Designing a minibinder against GH3.6

Our target is the putative indole-3-acetic acid-amido synthetase GH3.6 from Pentapetalae, or possibly one domain of it. The site is a largely hydrophobic helical face beside a beta strand, with a few charged side chains around it. All the structures here are computed, and each effect comes from comparing modelled interfaces, with nothing measured.

Here is the target: MNETDAAGKETVDISGVEVGKMYEVIVTTYRGFYRYHLGDIVRVVGFYNLSPQVEYVMKAPKGPNEIITEKDLMSAIHKFQLDLGNAMEMEITEFASFVDVDLSPKQLKVFVEVGEGCLSLMQEKIEESVVVLRRFCSSLEDGLGGIYRVQRDRGESGPLLLYVVKPGSFDRLSQVAIRNGAPPSQYKPPKIIRNREIAGFLEGSALVTIV

And here is our 94-residue starting binder: GLDIVIRRVDLNLKTGKAKSEELKKAKEPLDKNGKLTINGLIEIAKKLLSEYKKDYSLFIFRFPSKDPKKSRYLAYAIDKDDKIYSAIIDYKKN

Here is the predicted structure of the unmutated complex.
Amino acid sequence: MNETDAAGKETVDISGVEVGKMYEVIVTTYRGFYRYHLGDIVRVVGFYNLSPQVEYVMKAPKGPNEIITEKDLMSAIHKFQLDLGNAMEMEITEFASFVDVDLSPKQLKVFVEVGEGCLSLMQEKIEESVVVLRRFCSSLEDGLGGIYRVQRDRGESGPLLLYVVKPGSFDRLSQVAIRNGAPPSQYKPPKIIRNREIAGFLEGSALVTIV
Amino acid sequence: GLDIVIRRVDLNLKTGKAKSEELKKAKEPLDKNGKLTINGLIEIAKKLLSEYKKDYSLFIFRFPSKDPKKSRYLAYAIDKDDKIYSAIIDYKKN
Repeated sequence: MNETDAAGKETVDISGVEVGKMYEVIVTTYRGFYRYHLGDIVRVVGFYNLSPQVEYVMKAPKGPNEIITEKDLMSAIHKFQLDLGNAMEMEITEFASFVDVDLSPKQLKVFVEVGEGCLSLMQEKIEESVVVLRRFCSSLEDGLGGIYRVQRDRGESGPLLLYVVKPGSFDRLSQVAIRNGAPPSQYKPPKIIRNREIAGFLEGSALVTIV
Repeated sequence: GLDIVIRRVDLNLKTGKAKSEELKKAKEPLDKNGKLTINGLIEIAKKLLSEYKKDYSLFIFRFPSKDPKKSRYLAYAIDKDDKIYSAIIDYKKN
């Protein structure tokens, strides 16, 4: 925290930290931070004399794509499915995510496929669906985990982008992968997508996009 | 050819009544195949809502049909106070 790295990233001296804010530990040889490792994210919770008191929050992600885990995605989607099933009789059949680092700030894209017929019900009561979906999407975003929350709080990630893709989209994606040489018996679409072309396919298949 | 007609619709959710205003005809934003893209619809909706609060959630609905005249593209914005604004973006044959 007390020096600028070679990449010219902005740093804050230890005397300039503010209560309630989170900081990545850049230099571990500064005397006030010897209990923490390089790359830890900590939150300032107060001062003892002029020394900041901090609490451990998490390891910094190793790259811009590491803001969500499959476990946290599955947990958040499970909650979202329960909400949809109870209120709208909608079933999520497939899901995936993609971190779009070409956006500024970067944003997490979540793709969900719903069962056939769900979209026609939504179409009949579209305004009521908007009100309900806004609440469920907020709840989904709140459940995406600590790494994601930290980055949202620091402005490093923008709001969740949610895409409801047309039925059959993930099956079509699998068929394209098989045509391109993936073994049919072994192919399973990743829940955490790293390939922009795959994410672009799903984005183009969206019938509902929530920004 | 087909022109894109952009209309702003103010919808009263309690009564279901709507008022609409045709803003302009546009050929943007289309992909290589002449179809409206999700990103293009988002940009159109944001321009239509630029005078409102910036902390809204935006819902883009695409209901394409084999008959382009029956395709529906809708934008709904809901702010933190549950106030809703909407826009309908239609194809219109010229």

The binder's third strand pairs with the target strand from Leu207 to Val211, while side chains from its sheet cover the target helix from Gln123 to Arg134. Each step mutates the best design so far, which we call the working design.

We begin with I84Q, in the binder's fifth strand, where Ile84 grazes target Val131. Predicted binding is weaker, and we keep isoleucine. The variant has no reliable placement on the target, perhaps because a polar amide suits this hydrophobic edge poorly.

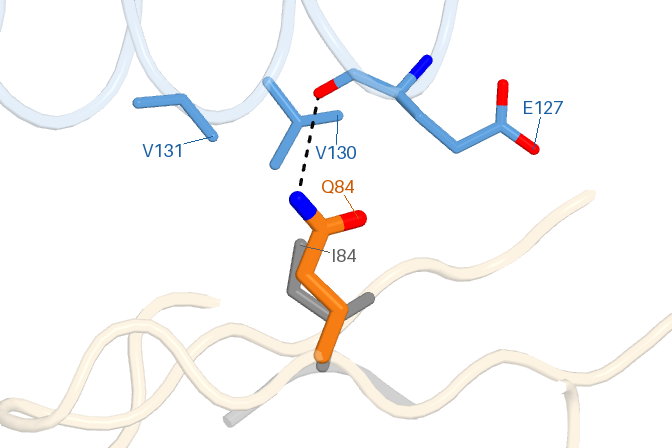
I84Q near target Glu127, Val130 and Val131, with the old side chain gray, the new one orange and target residues blue. Each close-up shows one of several predicted models, with close polar atoms joined by dashes; the text follows the consensus of the predictions, so the two can differ.

Next come I38V, I60M and D82N. Ile38, in the binder's helix, rests on target Ala206 and Thr209, Ile60 pairs its backbone with Thr209, and Asp82 forms a salt bridge with target Arg134. Computed binding goes down sharply. The binder's position becomes uncertain, and although losing the charge pair may contribute, we cannot separate the mutations.

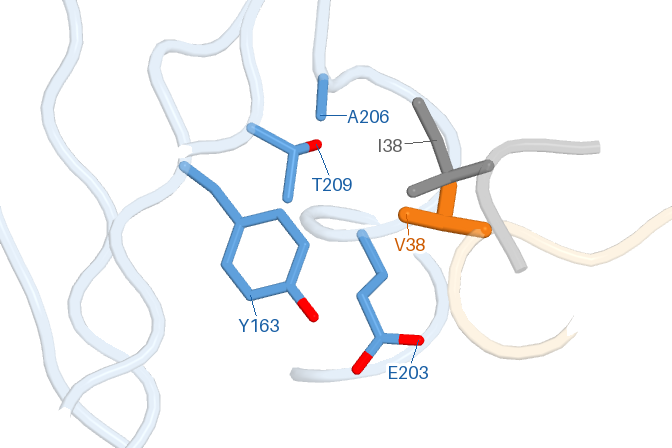
I38V with target Tyr163, Glu203, Ala206 and Thr209.

Now take L11F and L74I. Leu11, in the first strand, lies against target Glu127, and Leu74, in the fourth, just brushes target Ile126. The pair is predicted to improve binding, and both join the working design. Phe11 reaches target Glu127, Glu128 and Val131, while Ile74 makes no consistent contact. Binder Ala18 also settles against Glu127, and binder Pro64 against target Leu207. The ring's broader coverage is a plausible reason, though L11F is never tested alone.

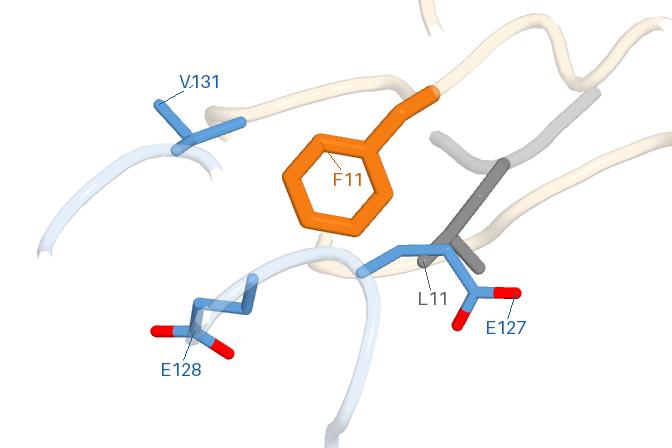
L11F with target Glu127, Glu128 and Val131, the old binder overlaid on the new pose.

In the third strand we try F61Y and F63W. Phe61 sits among target Ile126, Val130 and Val208, and Phe63 leans on target Gln123. By the model, this variant is far less likely to bind. No dependable arrangement emerges, and either a buried hydroxyl or the bulkier tryptophan could be responsible.

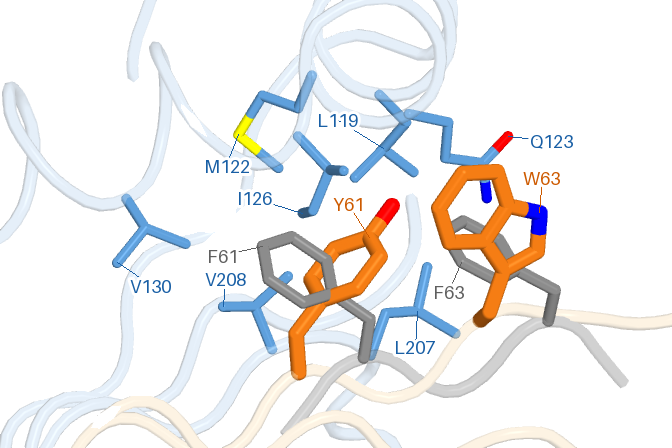
F61Y and F63W amid target residues including Gln123, Ile126, Val130 and Val208.

The next step combines V9Y with F61V. Val9, in the first strand, scarcely reaches target Glu127, while Phe61 bridges the target's helix and strand. Predicted binding is much weaker. The model cannot place the binder with confidence. Valine may leave a cavity where the ring sat, though the new tyrosine could also interfere.

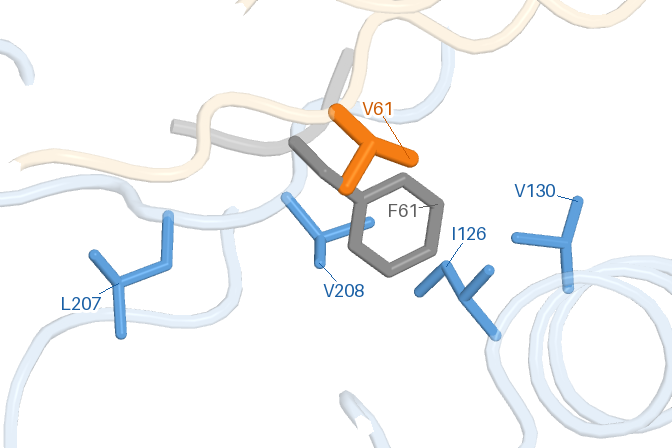
F61V with target Ile126, Val130, Leu207 and Val208.

What about F63K with I78Q? Phe63 touches target Gln123, and Ile78, in the fourth strand, covers target Val130, Val131 and Arg134. Together they are predicted to destabilize the complex greatly. The resulting geometry is unreliable, but both replace hydrophobic side chains with polar ones, which probably cost more to bury.

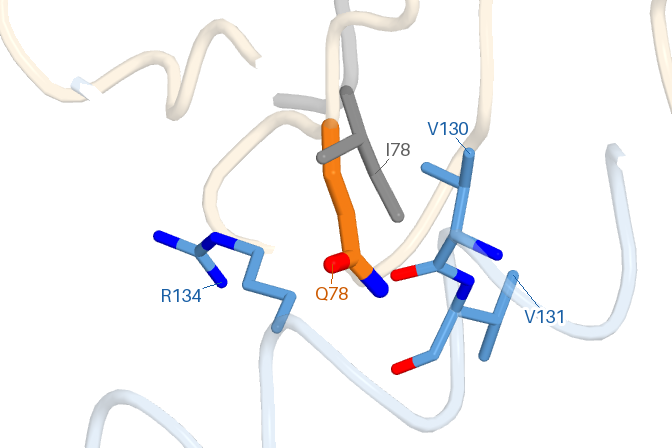
I78Q, overlaid on the earlier pose, with target Val130, Val131 and Arg134.

K80F takes us to a binder loop, where Lys80 skims target Arg134. Computed binding goes down, so lysine stays. Phenylalanine only skims that arginine too, and the contacts do not explain the loss.

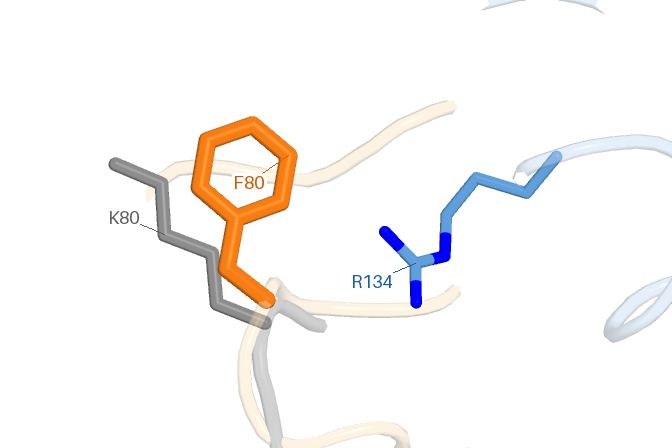
K80F beside target Arg134.

Now we pair I38F with F61Y. Ile38 rests on target Thr209, and Phe61 on target Ile126, Val130 and Val208. This is predicted to impair binding severely, leaving no trustworthy bound structure. Both variants carrying Tyr61 fare badly, which casts suspicion on its hydroxyl, but each also enlarges another side chain.

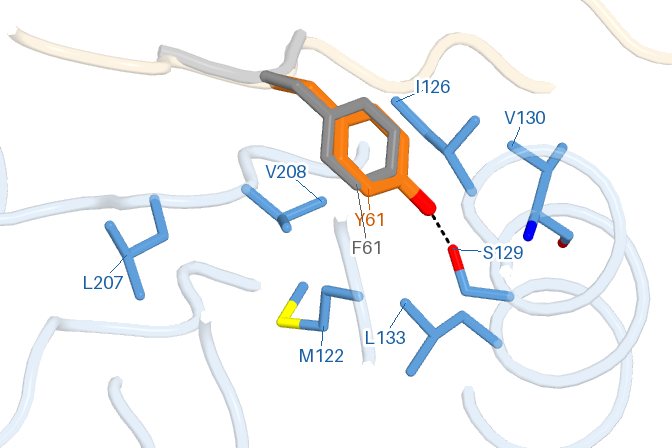
F61Y amid target residues including Ile126, Val130, Leu133 and Val208.

With L58D we change a third-strand leucine that meets target Val211 through both backbone hydrogen bonding and packing. The model makes this variant far less likely to bind, and its placement is unclear. Aspartate is charged and a poor strand former, so it may disturb both the packing and the pairing.

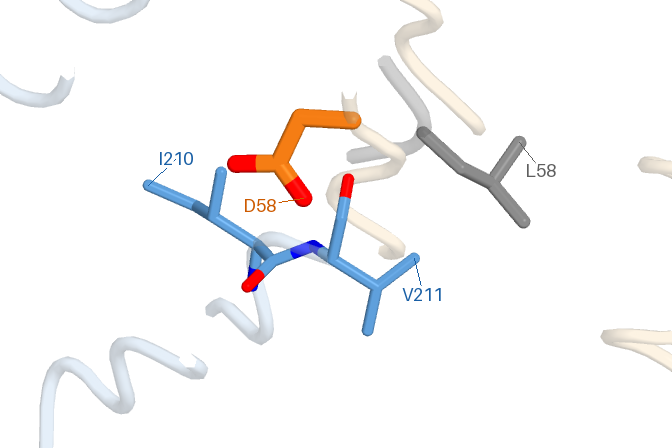
L58D, overlaid on the earlier pose, with target Ile210 and Val211.

Consider Y76F, in the fourth strand. Tyr76 lies across target Ile126, Glu127 and Val130, and hydrogen bonds to Glu127. Computed binding falls steeply, with no convincing docked arrangement. Since only the hydroxyl is removed, its bond to the glutamate probably helps anchor the binder.

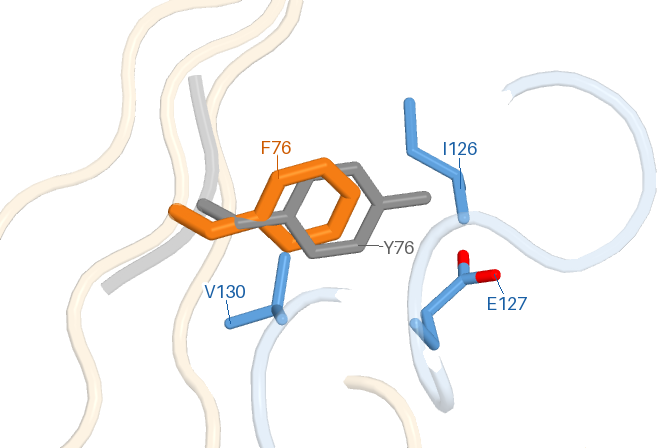
Y76F with target Ile126, Glu127 and Val130.

Then comes L13P, in a loop where Leu13 lightly touches target Val131. Predicted binding is much stronger, and we carry proline forward. Pro13 has no persistent target contact, so contacts do not account for the gain. Proline restricts the backbone and might favor a useful loop shape, but that is conjecture.

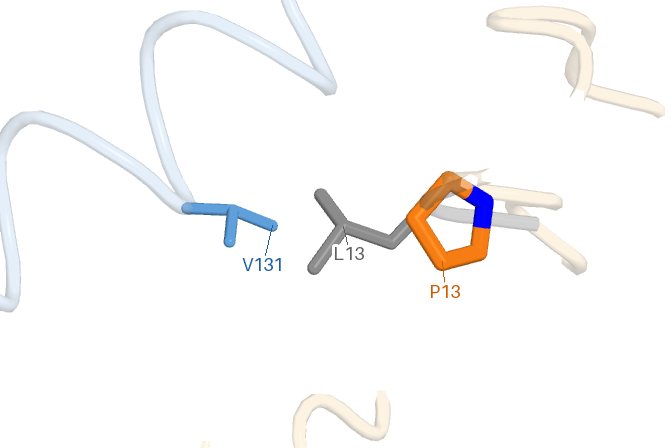
L13P near target Val131.

We next try S57M, D81N and I84M. Ser57, in the third strand, grazes target Arg134 and Val211, the loop residue Asp81 has no regular contact, and Ile84 brushes target Val131. The set is predicted to stabilize the complex, and all three enter the working design. Met57 lies against target Arg134 and Ile210, and Met84 against target Glu127 and Val130, while Asn81 finds no consistent partner. The long, flexible methionines plausibly fill out the rim, though no single mutation can take the credit.

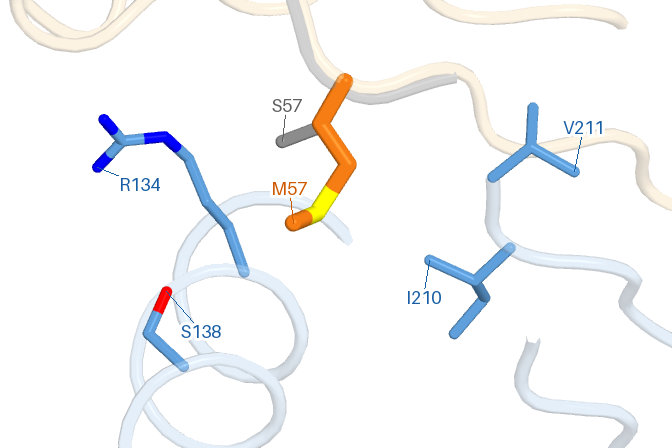
S57M with target Arg134, Ser138, Ile210 and Val211.

Now take I44V with R62M. Ile44, in the binder's helix, has no lasting target contact. Arg62 pairs its backbone with target Leu207 and also hydrogen bonds to the backbone of target Gly204 and Ala206. Computed binding goes down a long way. Met62 keeps the pairing and rests on Leu207, but the other bonds vanish. Elsewhere, binder Ile74 gains packing with target Ile126, and binder Val9 loses it with target Glu127. The missing arginine bonds seem the likeliest cause, although I44V may contribute.

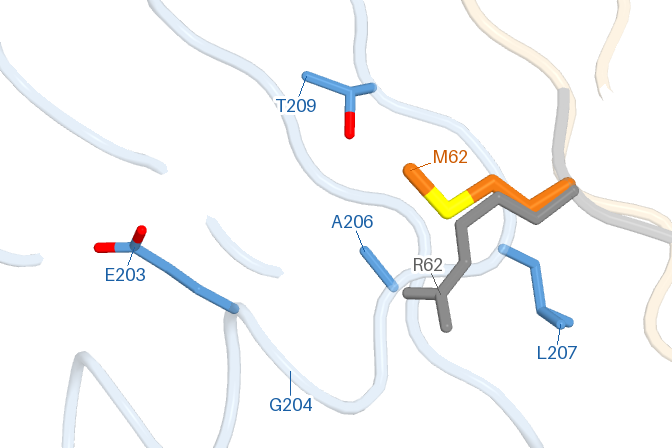
R62M with target residues including Gly204, Ala206 and Leu207.

F61L, on its own, replaces the ring seated among target Ile126, Val130 and Val208. Predicted binding is far weaker, and the binder has no well-defined position. Leucine is still hydrophobic, so the pocket appears to need phenylalanine's size and flat shape, which also fits the valine and tyrosine variants.

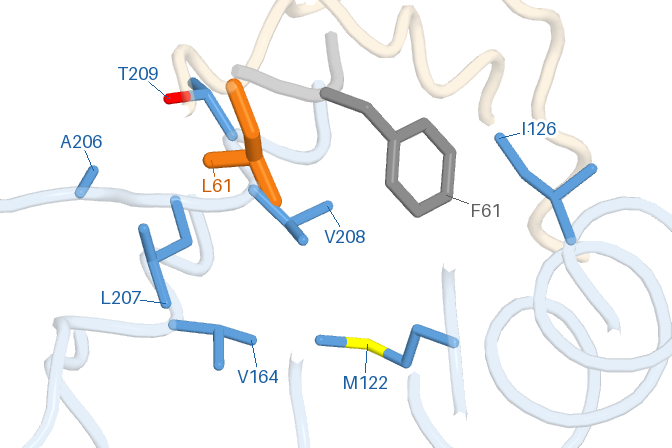
F61L, overlaid on the earlier pose, with target residues including Met122, Ile126 and Val208.

F63E changes a ring that now touches target Leu119, Gln123 and Ile126. It is predicted to impair binding greatly, and the modelled placement becomes doubtful. A carboxylate probably suits this mostly nonpolar patch poorly. The tryptophan and lysine variants, though they carry other mutations, are consistent with a preference for phenylalanine.

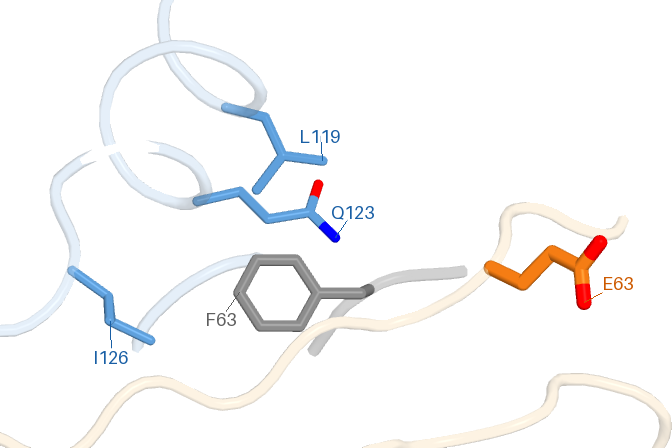
F63E, overlaid on the earlier pose, with target Leu119, Gln123 and Ile126.

The best design therefore carries L11F, L13P, S57M, L74I, D81N and I84M. Its predicted binding is far stronger than at the start, and its interface is modelled with confidence.

Here is its sequence: GLDIVIRRVDFNPKTGKAKSEELKKAKEPLDKNGKLTINGLIEIAKKLLSEYKKDYMLFIFRFPSKDPKKSRYIAYAIDKNDKMYSAIIDYKKN

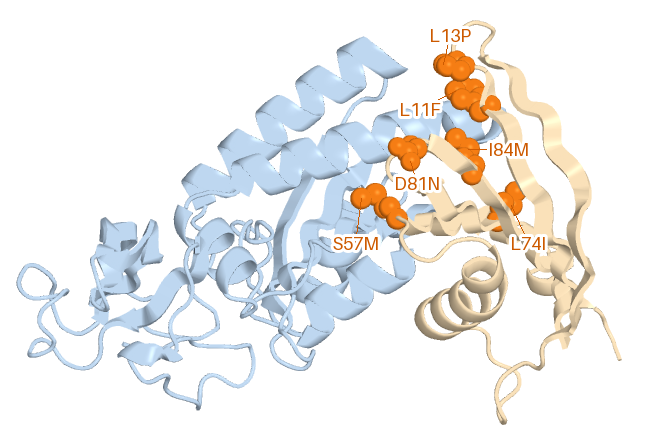
The final complex, with the target pale blue, the binder pale orange and side chains that differ from the start as orange spheres.

So what does this target want? The predictions favor a binder strand whose positions 58, 60 and 62 pair with target Val211, Thr209 and Leu207, with a nonpolar leucine at 58 and an arginine at 62 to reach the target backbone. They favor a hydrophobic core of binder Phe59, Phe61, Phe63 and Ile78 against the helix, with Tyr76 bonding to target Glu127. The best design also holds target Arg134 with binder Asp82 and the backbone of Asp79.

Around that core, the favored binder has proline at 13 and, on the evidence of combined mutations, an aromatic ring at 11 and methionines at 57 and 84. The predictions argue against resizing Phe61, removing the Tyr76 hydroxyl, placing phenylalanine at 80, or bringing charged or polar side chains into the hydrophobic contacts.